# Sequence variants of a nanobody against a DUF86 domain-containing protein from Eubacteriales

The target was a DUF86 domain-containing protein from Eubacteriales; the chain studied may be one domain of it. The binder was a nanobody of 113 residues. Both chains are numbered sequentially as shown, so nanobody positions do not follow the usual antibody schemes.

Target sequence: MSKLEQSLRKLRELSGVSLDDYIKSEAIQDRIERNLQIAAQACIDIGSYVIADREYRTPSGYGDIFKILHEEGLLPSELAGAMKQAAGFRNILVHDYLDVDPEIVYESLSKVDDFRRFAEFVITWL

Starting nanobody sequence: DVQLQASGGGSVQAGGSLRLSCVASQNIERFPLMGWYRQVPGSQRERVALIFKDQTNYAGSVEGRFTISRDNAKNSIYLQMNNLKPEDSAVYYCRANSWGGYWGQGTQVTVSS

Folding the sequences together gives this model.
Amino acid sequence: MSKLEQSLRKLRELSGVSLDDYIKSEAIQDRIERNLQIAAQACIDIGSYVIADREYRTPSGYGDIFKILHEEGLLPSELAGAMKQAAGFRNILVHDYLDVDPEIVYESLSKVDDFRRFAEFVITWL
Amino acid sequence: DVQLQASGGGSVQAGGSLRLSCVASQNIERFPLMGWYRQVPGSQRERVALIFKDQTNYAGSVEGRFTISRDNAKNSIYLQMNNLKPEDSAVYYCRANSWGGYWGQGTQVTVSS
């Protein structure tokens, strides 16, 4: 939880960056990428913990974590879908870093609210 | 997934104008960041113009001559290209910048001196 909250605060601070400033700054690009990776990983870790603690079915991959949370009534369908996409993007950041397109990273700032919504649901579970 | 169809390319003399269109198969409000890219054979694709909500960004070589625009009602983005130069000759691609990135087919622009 604290890693997720910390990364979300940093992403909100960075969400005010203009498109022009983002394109011109490798440092800003790197900070957004890092905090997106941290936020997505924190969500995966929380979901995995809840699944194991509550003895739900074993997920077949990171995206399946959020499908299980939906099946068990913990997440609405649209948020589970958004979190599955974010988990897939985290895999790209970790495994294909050299091929990461900075424009896709910038667009992901418009989706930070999905991470915030997930965190709000998690509070209701714990 | 979204499919993107680019059109409006062609041949024009230097100083001329063209307008490129890119139509999406889905509501483009779901893709707040879209753009145009171009590629000359043997080179990597280069960014030409981006549109994010009400913000735009242009490559230095086209600033002041090209204008990107967005029409959500028509599920389209456009590239108005004015004062075209031979160095603008390339295949132009549109892109919806979502989690996986979606590319349109290219449309050829040829500018003769």
């Amino acid at each position: 939880m604290s890693k997720l909250e910390q990364s979300l605060r940093k992403l909100r601070e960075l969400s005010g960056v203009s498109l022009d400033d983002y394109i011109k700054s490798e440092a800003i690009q790197d900070r957004i990428e890092r905090n997106l990776q941290i936020a997505a990983q924190a969500c995966i870790d929380i979901g995995s913990y809840v699944i194991a603690d509550r003895e739900y079915r074993t997920p077949s991959g990171y995206g399946d974590i959020f499908k299980i949370l939906h099946e068990e009534g913990l997440l609405p369908s649209e948020l589970a879908g958004a979190m599955k996409q974010a988990a897939g993007f985290r895999n790209i950041l970790v495994h294909d870093y050299l091929d990461v397109d900075p424009e896709i990273v910038y667009e992901s700032l418009s989706k930070v609210d999905d991470f915030r919504r997930f965190a709000e649901f998690v509070i209701t579970w714990l | 997934d979204v499919q993107l169809q680019a059109s409006g390319g062609g041949s024009v003399q230097a100083g001329g104008s063209l307008r490129l269109s890119c139509v999406a198969s889905q509501n483009i409000e779901r893709f707040p960041l879209m753009g145009w890219y171009r590629q000359v054979p043997g080179s990597q694709r280069e960014r030409v113009a981006l549109i994010f909500k009400d913000q735009t960004n242009y490559a230095g070589s086209v600033e002041g001559r090209f204008t990107i625009s967005r029409d959500n009602a028509k599920n389209s983005i456009y590239l108005q290209m004015n004062n075209l130069k031979p160095e603008d000759s390339a295949v132009y691609y549109c892109r919806a910048n979502s989690w996986g990135g979606y590319w349109g087919q290219g449309t050829q622009v040829t500018v003769s001196s």

The site on the target was mostly helical, with short loop segments around G16 and D101. It combined acidic residues (D20, D101, E103, E107), nonpolar and aromatic residues (L19, I23, I104, Y106, and a group including A86 and F89) and one prominent base, K111.

In the starting design, the binder's R47 and R95 formed salt bridges with target E103 and D101 respectively. Binder W99, in CDR3, lay against target Q85, A86, F89, S108 and K111, while CDR1 and CDR2 covered the target's L19, I23, Y106 and E107. Structures and rankings alike are a prediction model's reading of the interface, not laboratory findings. Each variant was compared with the working design, which changed only when a variant ranked better.

1. The first variant carried R95W in CDR3. The original arginine packed on target D101 and I104 and formed a salt bridge with D101. The variant ranked worse, and R95 was kept. The new side chain could not be placed with confidence, but tryptophan carries no charge to pair with D101, which probably accounts for part of the loss.

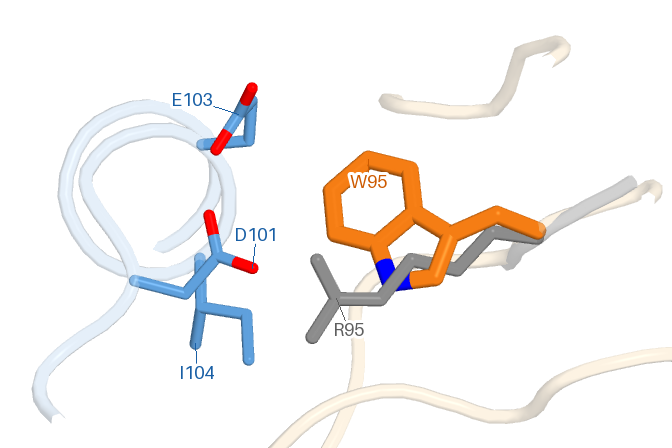
The R95W replacement, with the old side chain in gray, the new one in orange and target residues D101, E103 and I104 in blue. Each close-up shows one of several predicted models, with close polar atoms joined by dashes; the text goes by what most predictions agree on, which may be fewer bonds.

2. The second variant combined L33V + R95N + N97R. In the working design, L33 packed on target E103 and E107, R95 paired with D101, and N97 lay against E103. Predicted affinity fell, and none of the three was adopted. No new contacts could be assigned reliably. Loss of the R95 charge may have contributed, but the three effects cannot be separated.

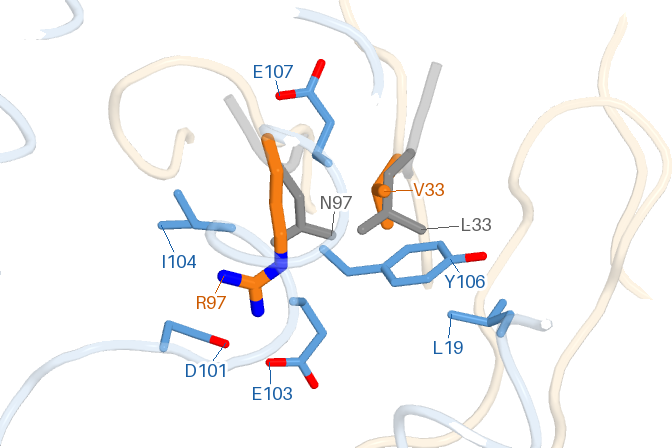
L33V and N97R laid onto the earlier design's pose, near target residues E103, I104, Y106 and E107.

3. Q55D altered a CDR2 residue whose side chain packed on target L19 and hydrogen-bonded to its backbone. The variant was predicted to bind more weakly, so Q55 stayed. The modelled position of D55 was uncertain. Aspartate is shorter than glutamine and negatively charged, a likely handicap on a surface already rich in acids.

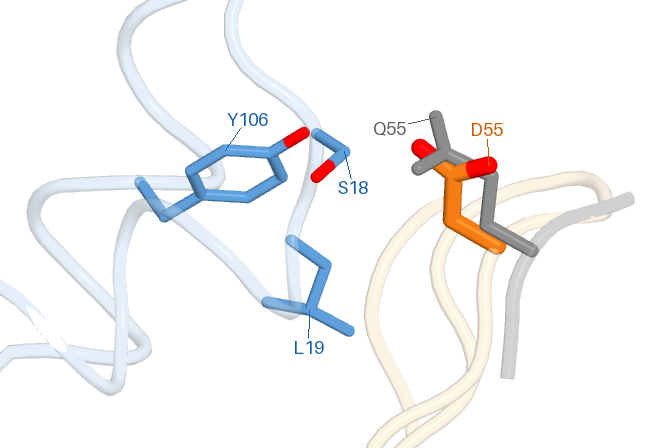
The Q55D replacement beside target residues S18, L19 and Y106.

4. S98W replaced a small CDR3 serine that hydrogen-bonded to target K111. This variant ranked worse and was set aside. Its contacts were not resolved with confidence; the much larger indole, which probably could not occupy the serine's space, is a plausible cause.

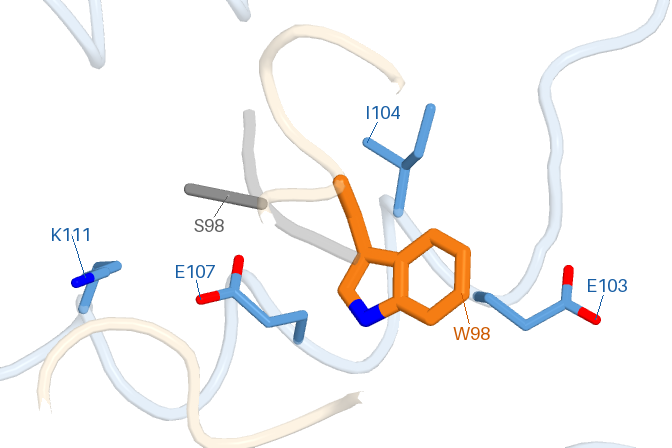
The S98W replacement near target residues E103, I104, E107 and K111.

5. S98F tested another aromatic at the same position, again in place of the serine that bonded to target K111. Predicted affinity fell here too, and S98 remained. The pose was again unreliable. Phenylalanine is bulky and cannot hydrogen-bond through its side chain, so both size and lost polarity may have mattered.

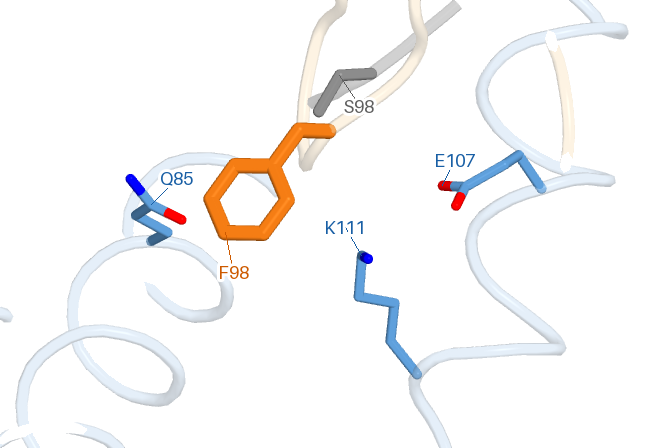
The S98F replacement with target residues Q85, E107 and K111.

6. G100D changed a CDR3 glycine that made only marginal contact with target I104. The variant ranked worse and was not carried forward. No dependable contacts were modelled for D100. An added negative charge near an acidic part of the target is a reasonable, though unproven, explanation.

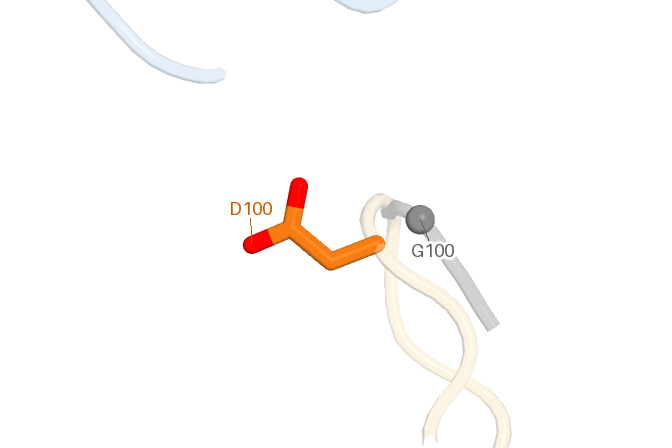
The G100D replacement, with no target residue close enough to be drawn.

7. N97T replaced the CDR3 asparagine that lay against target E103. The variant ranked better and became the working design. T97 packed on target I104 and E107 instead. Elsewhere, binder N57 gained contact with I23, and R95 added a salt bridge with E103. Threonine's methyl group probably suited I104 better than asparagine's amide did.

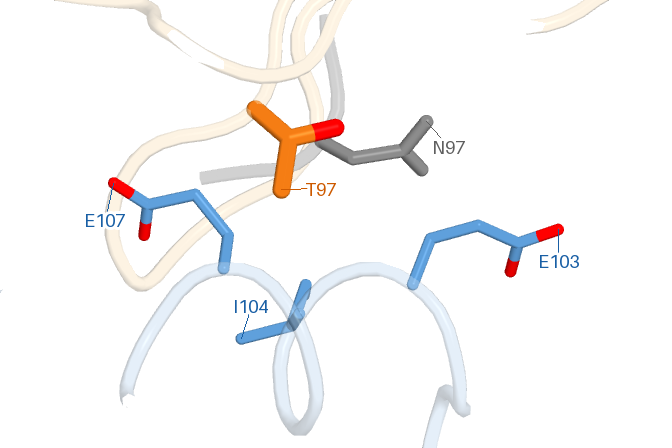
The N97T replacement with target residues E103, I104 and E107.

8. P32G + F52Y changed CDR1 and CDR2 together. P32 had packed on target E107, and F52 on Y106. The pair was predicted to bind more tightly, and both replacements were carried forward. G32 made a backbone hydrogen bond to E107, and Y52 touched S110 as well as Y106, although Q55 no longer packed on L19. The new backbone bond may have helped, but the pair was never split.

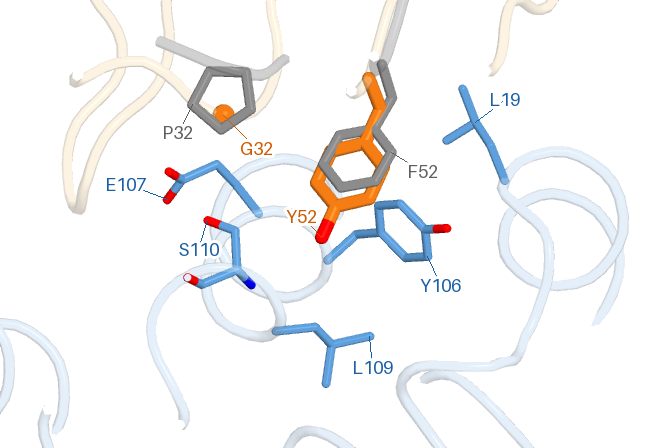
The P32G and F52Y replacements near target residues L19, Y106, E107, L109 and S110.

9. N57K + S98Y + W99Y altered three contact residues. N57 packed on target L19 and I23 and hydrogen-bonded to D20; S98 bonded to K111; W99 packed on a broad group including L36, Q85, A86, F89 and F115. The variant ranked far worse, and all three originals were retained. None of the new side chains had a trustworthy pose. Tyrosine is smaller than tryptophan and may have filled the W99 site less well, though no single replacement can be blamed.

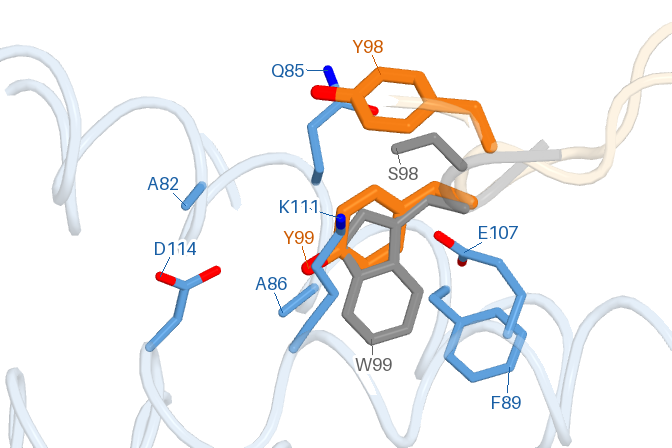
The S98Y and W99Y replacements with target residues including A82, Q85, A86, F89 and K111.

10. N57E addressed position 57 alone, where the asparagine touched target L19 and I23 and bonded to D20. The variant was predicted to bind more weakly, and N57 was kept. E57 still packed on L19 and I23, but its negative charge sat close to that of D20. Repulsion between the two acids is the likely reason.

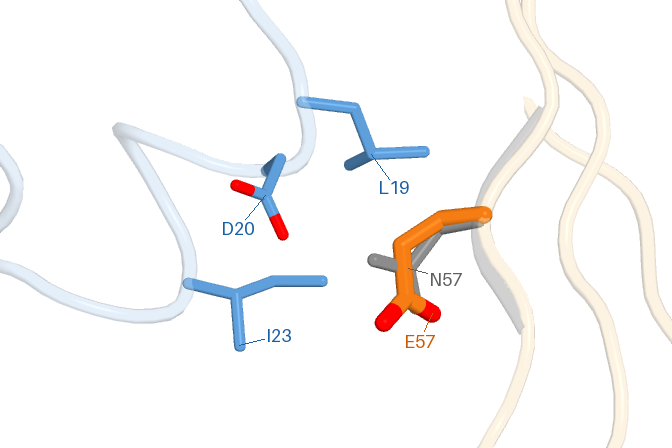
The N57E replacement with target residues L19, D20 and I23.

11. G100R returned to the CDR3 glycine at the margin of target I104. This variant ranked better, and R100 entered the working design. R100 itself made little more contact than the glycine had, while W99 gained a backbone hydrogen bond to target E107. A positive charge may suit this acidic neighbourhood, but the direct contacts do not fully explain the gain.

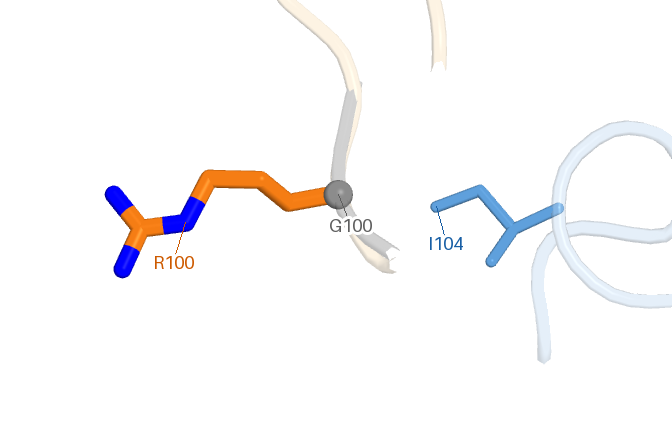
The G100R replacement near target residue I104.

12. G32L + Y52T + W99F changed one residue in each CDR. G32 made its backbone bond to target E107; Y52 packed on Y106 and S110 and bonded to the S110 backbone; W99 held its broad nonpolar contacts. Predicted affinity fell sharply, and none of the changes was kept. The new contacts were too uncertain to interpret. Two aromatic side chains had been made smaller, a probable loss of buried surface, but the individual contributions remain unknown.

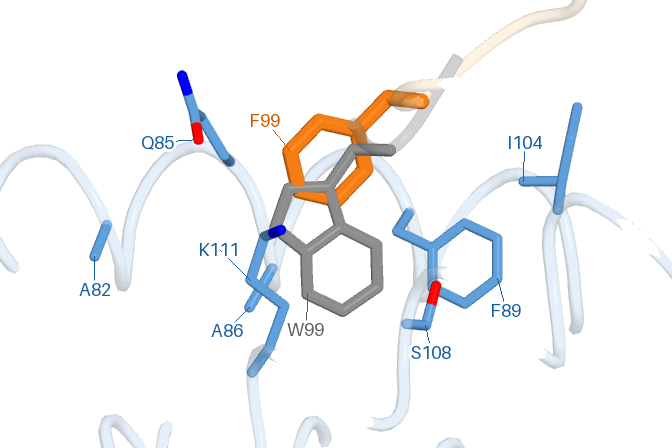
The W99F replacement with target residues A82, Q85, A86, F89, I104, S108 and K111.

13. L50Y + R100K paired a CDR2 change with a conservative CDR3 one. L50 packed on target L19, and R100 sat at the edge of I104. The variant ranked level with the working design, which was left as it was. Y50 added a hydrogen bond to the L19 backbone, and R47 formed a salt bridge with D20, but Q55 and N57 lost their hydrogen bonds. These gains and losses may have cancelled out.

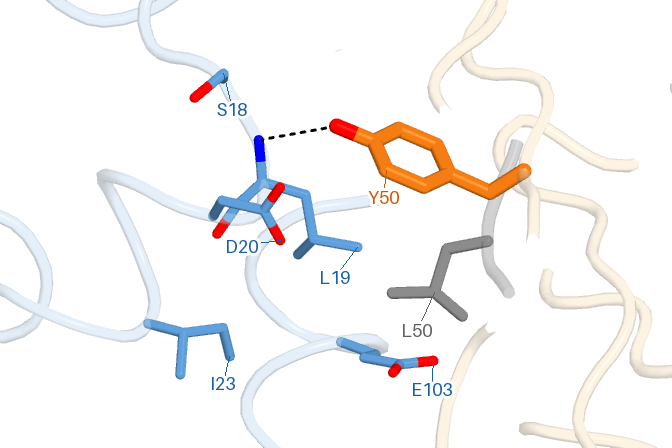
The L50Y replacement with target residues S18, L19, D20, I23 and E103.

14. N57D + T97G + G101A affected the N57 bond to target D20, the T97 contacts with I104 and E107, and a glycine at the fringe of I104. The variant ranked far worse and was dropped. No confident contacts emerged for the new residues. D57 would place an acid near D20, and G97 has no side chain to cover I104; either could have contributed.

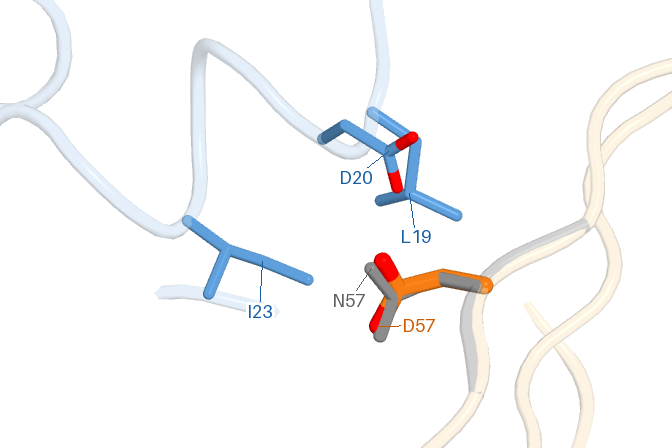
N57D laid onto the earlier design's pose, with target residues L19, D20 and I23.

15. L50V + Y52F + T97I modified three contact positions. L50 packed on target L19, Y52 on Y106 and S110 with a bond to the S110 backbone, and T97 on I104 and E107. The variant ranked better, and all three replacements were carried forward. F52 reached Y106, E107, L109 and S110, and I97 touched E103, I104 and E107. V50 made only slight contact with L19, and Q55 lost its hydrogen bond there. Greater nonpolar contact at 52 and 97 probably outweighed these losses, although the trio was not separated.

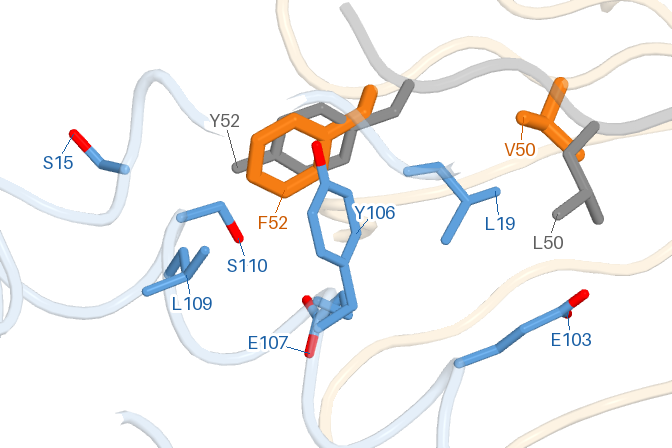
The L50V and Y52F replacements with target residues including L19, Y106, E107, L109 and S110.

16. E29D + D54E exchanged acids of different length in CDR1 and CDR2. Neither original residue had a steady contact with the target. The ranking was essentially unchanged, and the replacements were not adopted. The new side chains made no steady contact either, and charge was preserved at both positions, consistent with the neutral result.

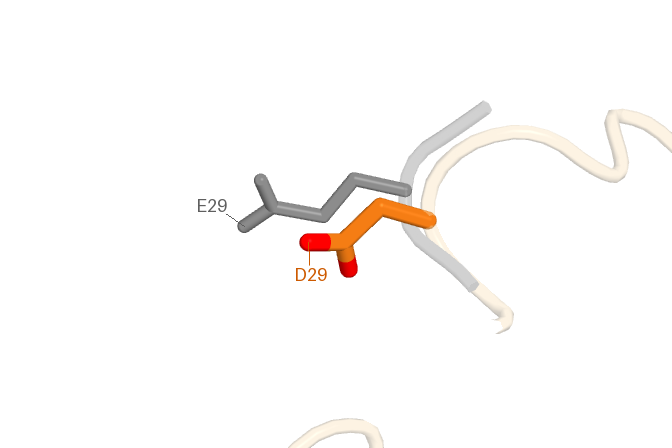
The E29D replacement, with no target residue close enough to be drawn.

17. L33I made a subtle change in CDR1, where the leucine packed on target Y106 and E107. The variant ranked worse, and L33 stayed. I33 kept E107 but lost Y106, and W99 lost its contact with F115. Isoleucine is as nonpolar as leucine, so its different branching is the likely cause.

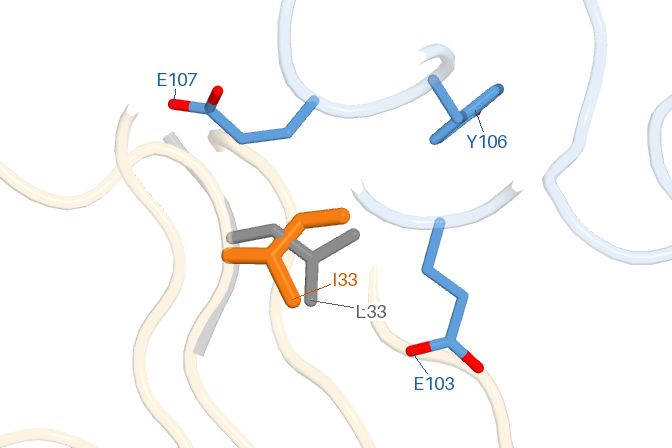
The L33I replacement with target residues E103, Y106 and E107.

18. L33F + F52L + I97L exchanged three nonpolar residues for others. L33 touched target Y106 and E107; F52 touched Y106, E107, L109 and S110; I97 touched E103, I104 and E107. The variant was predicted to bind far more weakly and was rejected. F33 gained L19 and E103, and L97 matched the contacts of I97, but L52 kept only Y106, and R30 lost its backbone bond to K111. Loss of the aromatic ring at 52 is a plausible contributor, not an isolated cause.

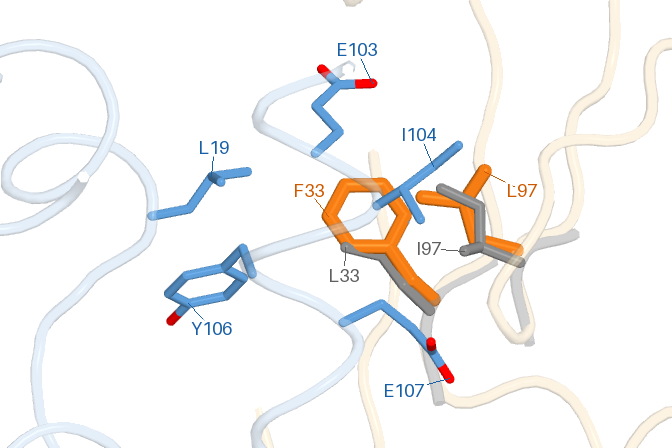
The L33F and I97L replacements with target residues L19, E103, I104, Y106 and E107.

The best design overall was the variant of paragraph 15. It differed from the start by P32G, L50V, N97I and G100R, with position 52 back to phenylalanine. It ranked far better than the starting design, and its modelled interface carried moderate confidence.

Final nanobody sequence: DVQLQASGGGSVQAGGSLRLSCVASQNIERFGLMGWYRQVPGSQRERVAVIFKDQTNYAGSVEGRFTISRDNAKNSIYLQMNNLKPEDSAVYYCRAISWRGYWGQGTQVTVSS

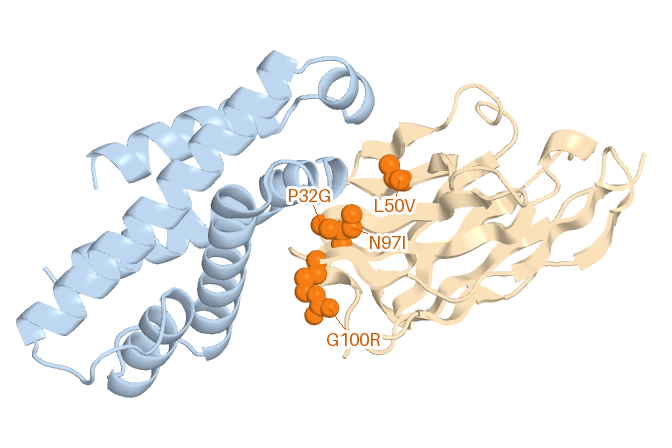
The whole final complex, with the target in pale blue, the binder in pale orange and the side chains that differ from the start as orange spheres.

**What this target wants from a binder**

The predictions favored a binder that answers the target's acids with positive charge and covers its nonpolar residues with well-fitted side chains. R47 and R95 met target E103 and D101, and both variants that removed R95 ranked worse. Added acids at 55, 57 and 100 were each unfavorable when tested alone, whereas arginine at 100 helped.

W99 covered the widest nonpolar area, and both variants with a smaller aromatic there ranked far worse, always alongside other changes. Beside it, position 98 favored a small serine able to bond to target K111; larger aromatics did not suit it. Leucine was the best residue tried at 33, and even isoleucine was unfavorable on its own.

At 97, threonine improved on asparagine, and isoleucine appeared in a further gain, which suggests a branched side chain facing target I104. Position 52 appeared to need an aromatic ring over target Y106, and N57 a neutral, polar side chain near D20. Glycine at 32 and valine at 50 came with improvements, but only in combination, so their own value remains unsettled.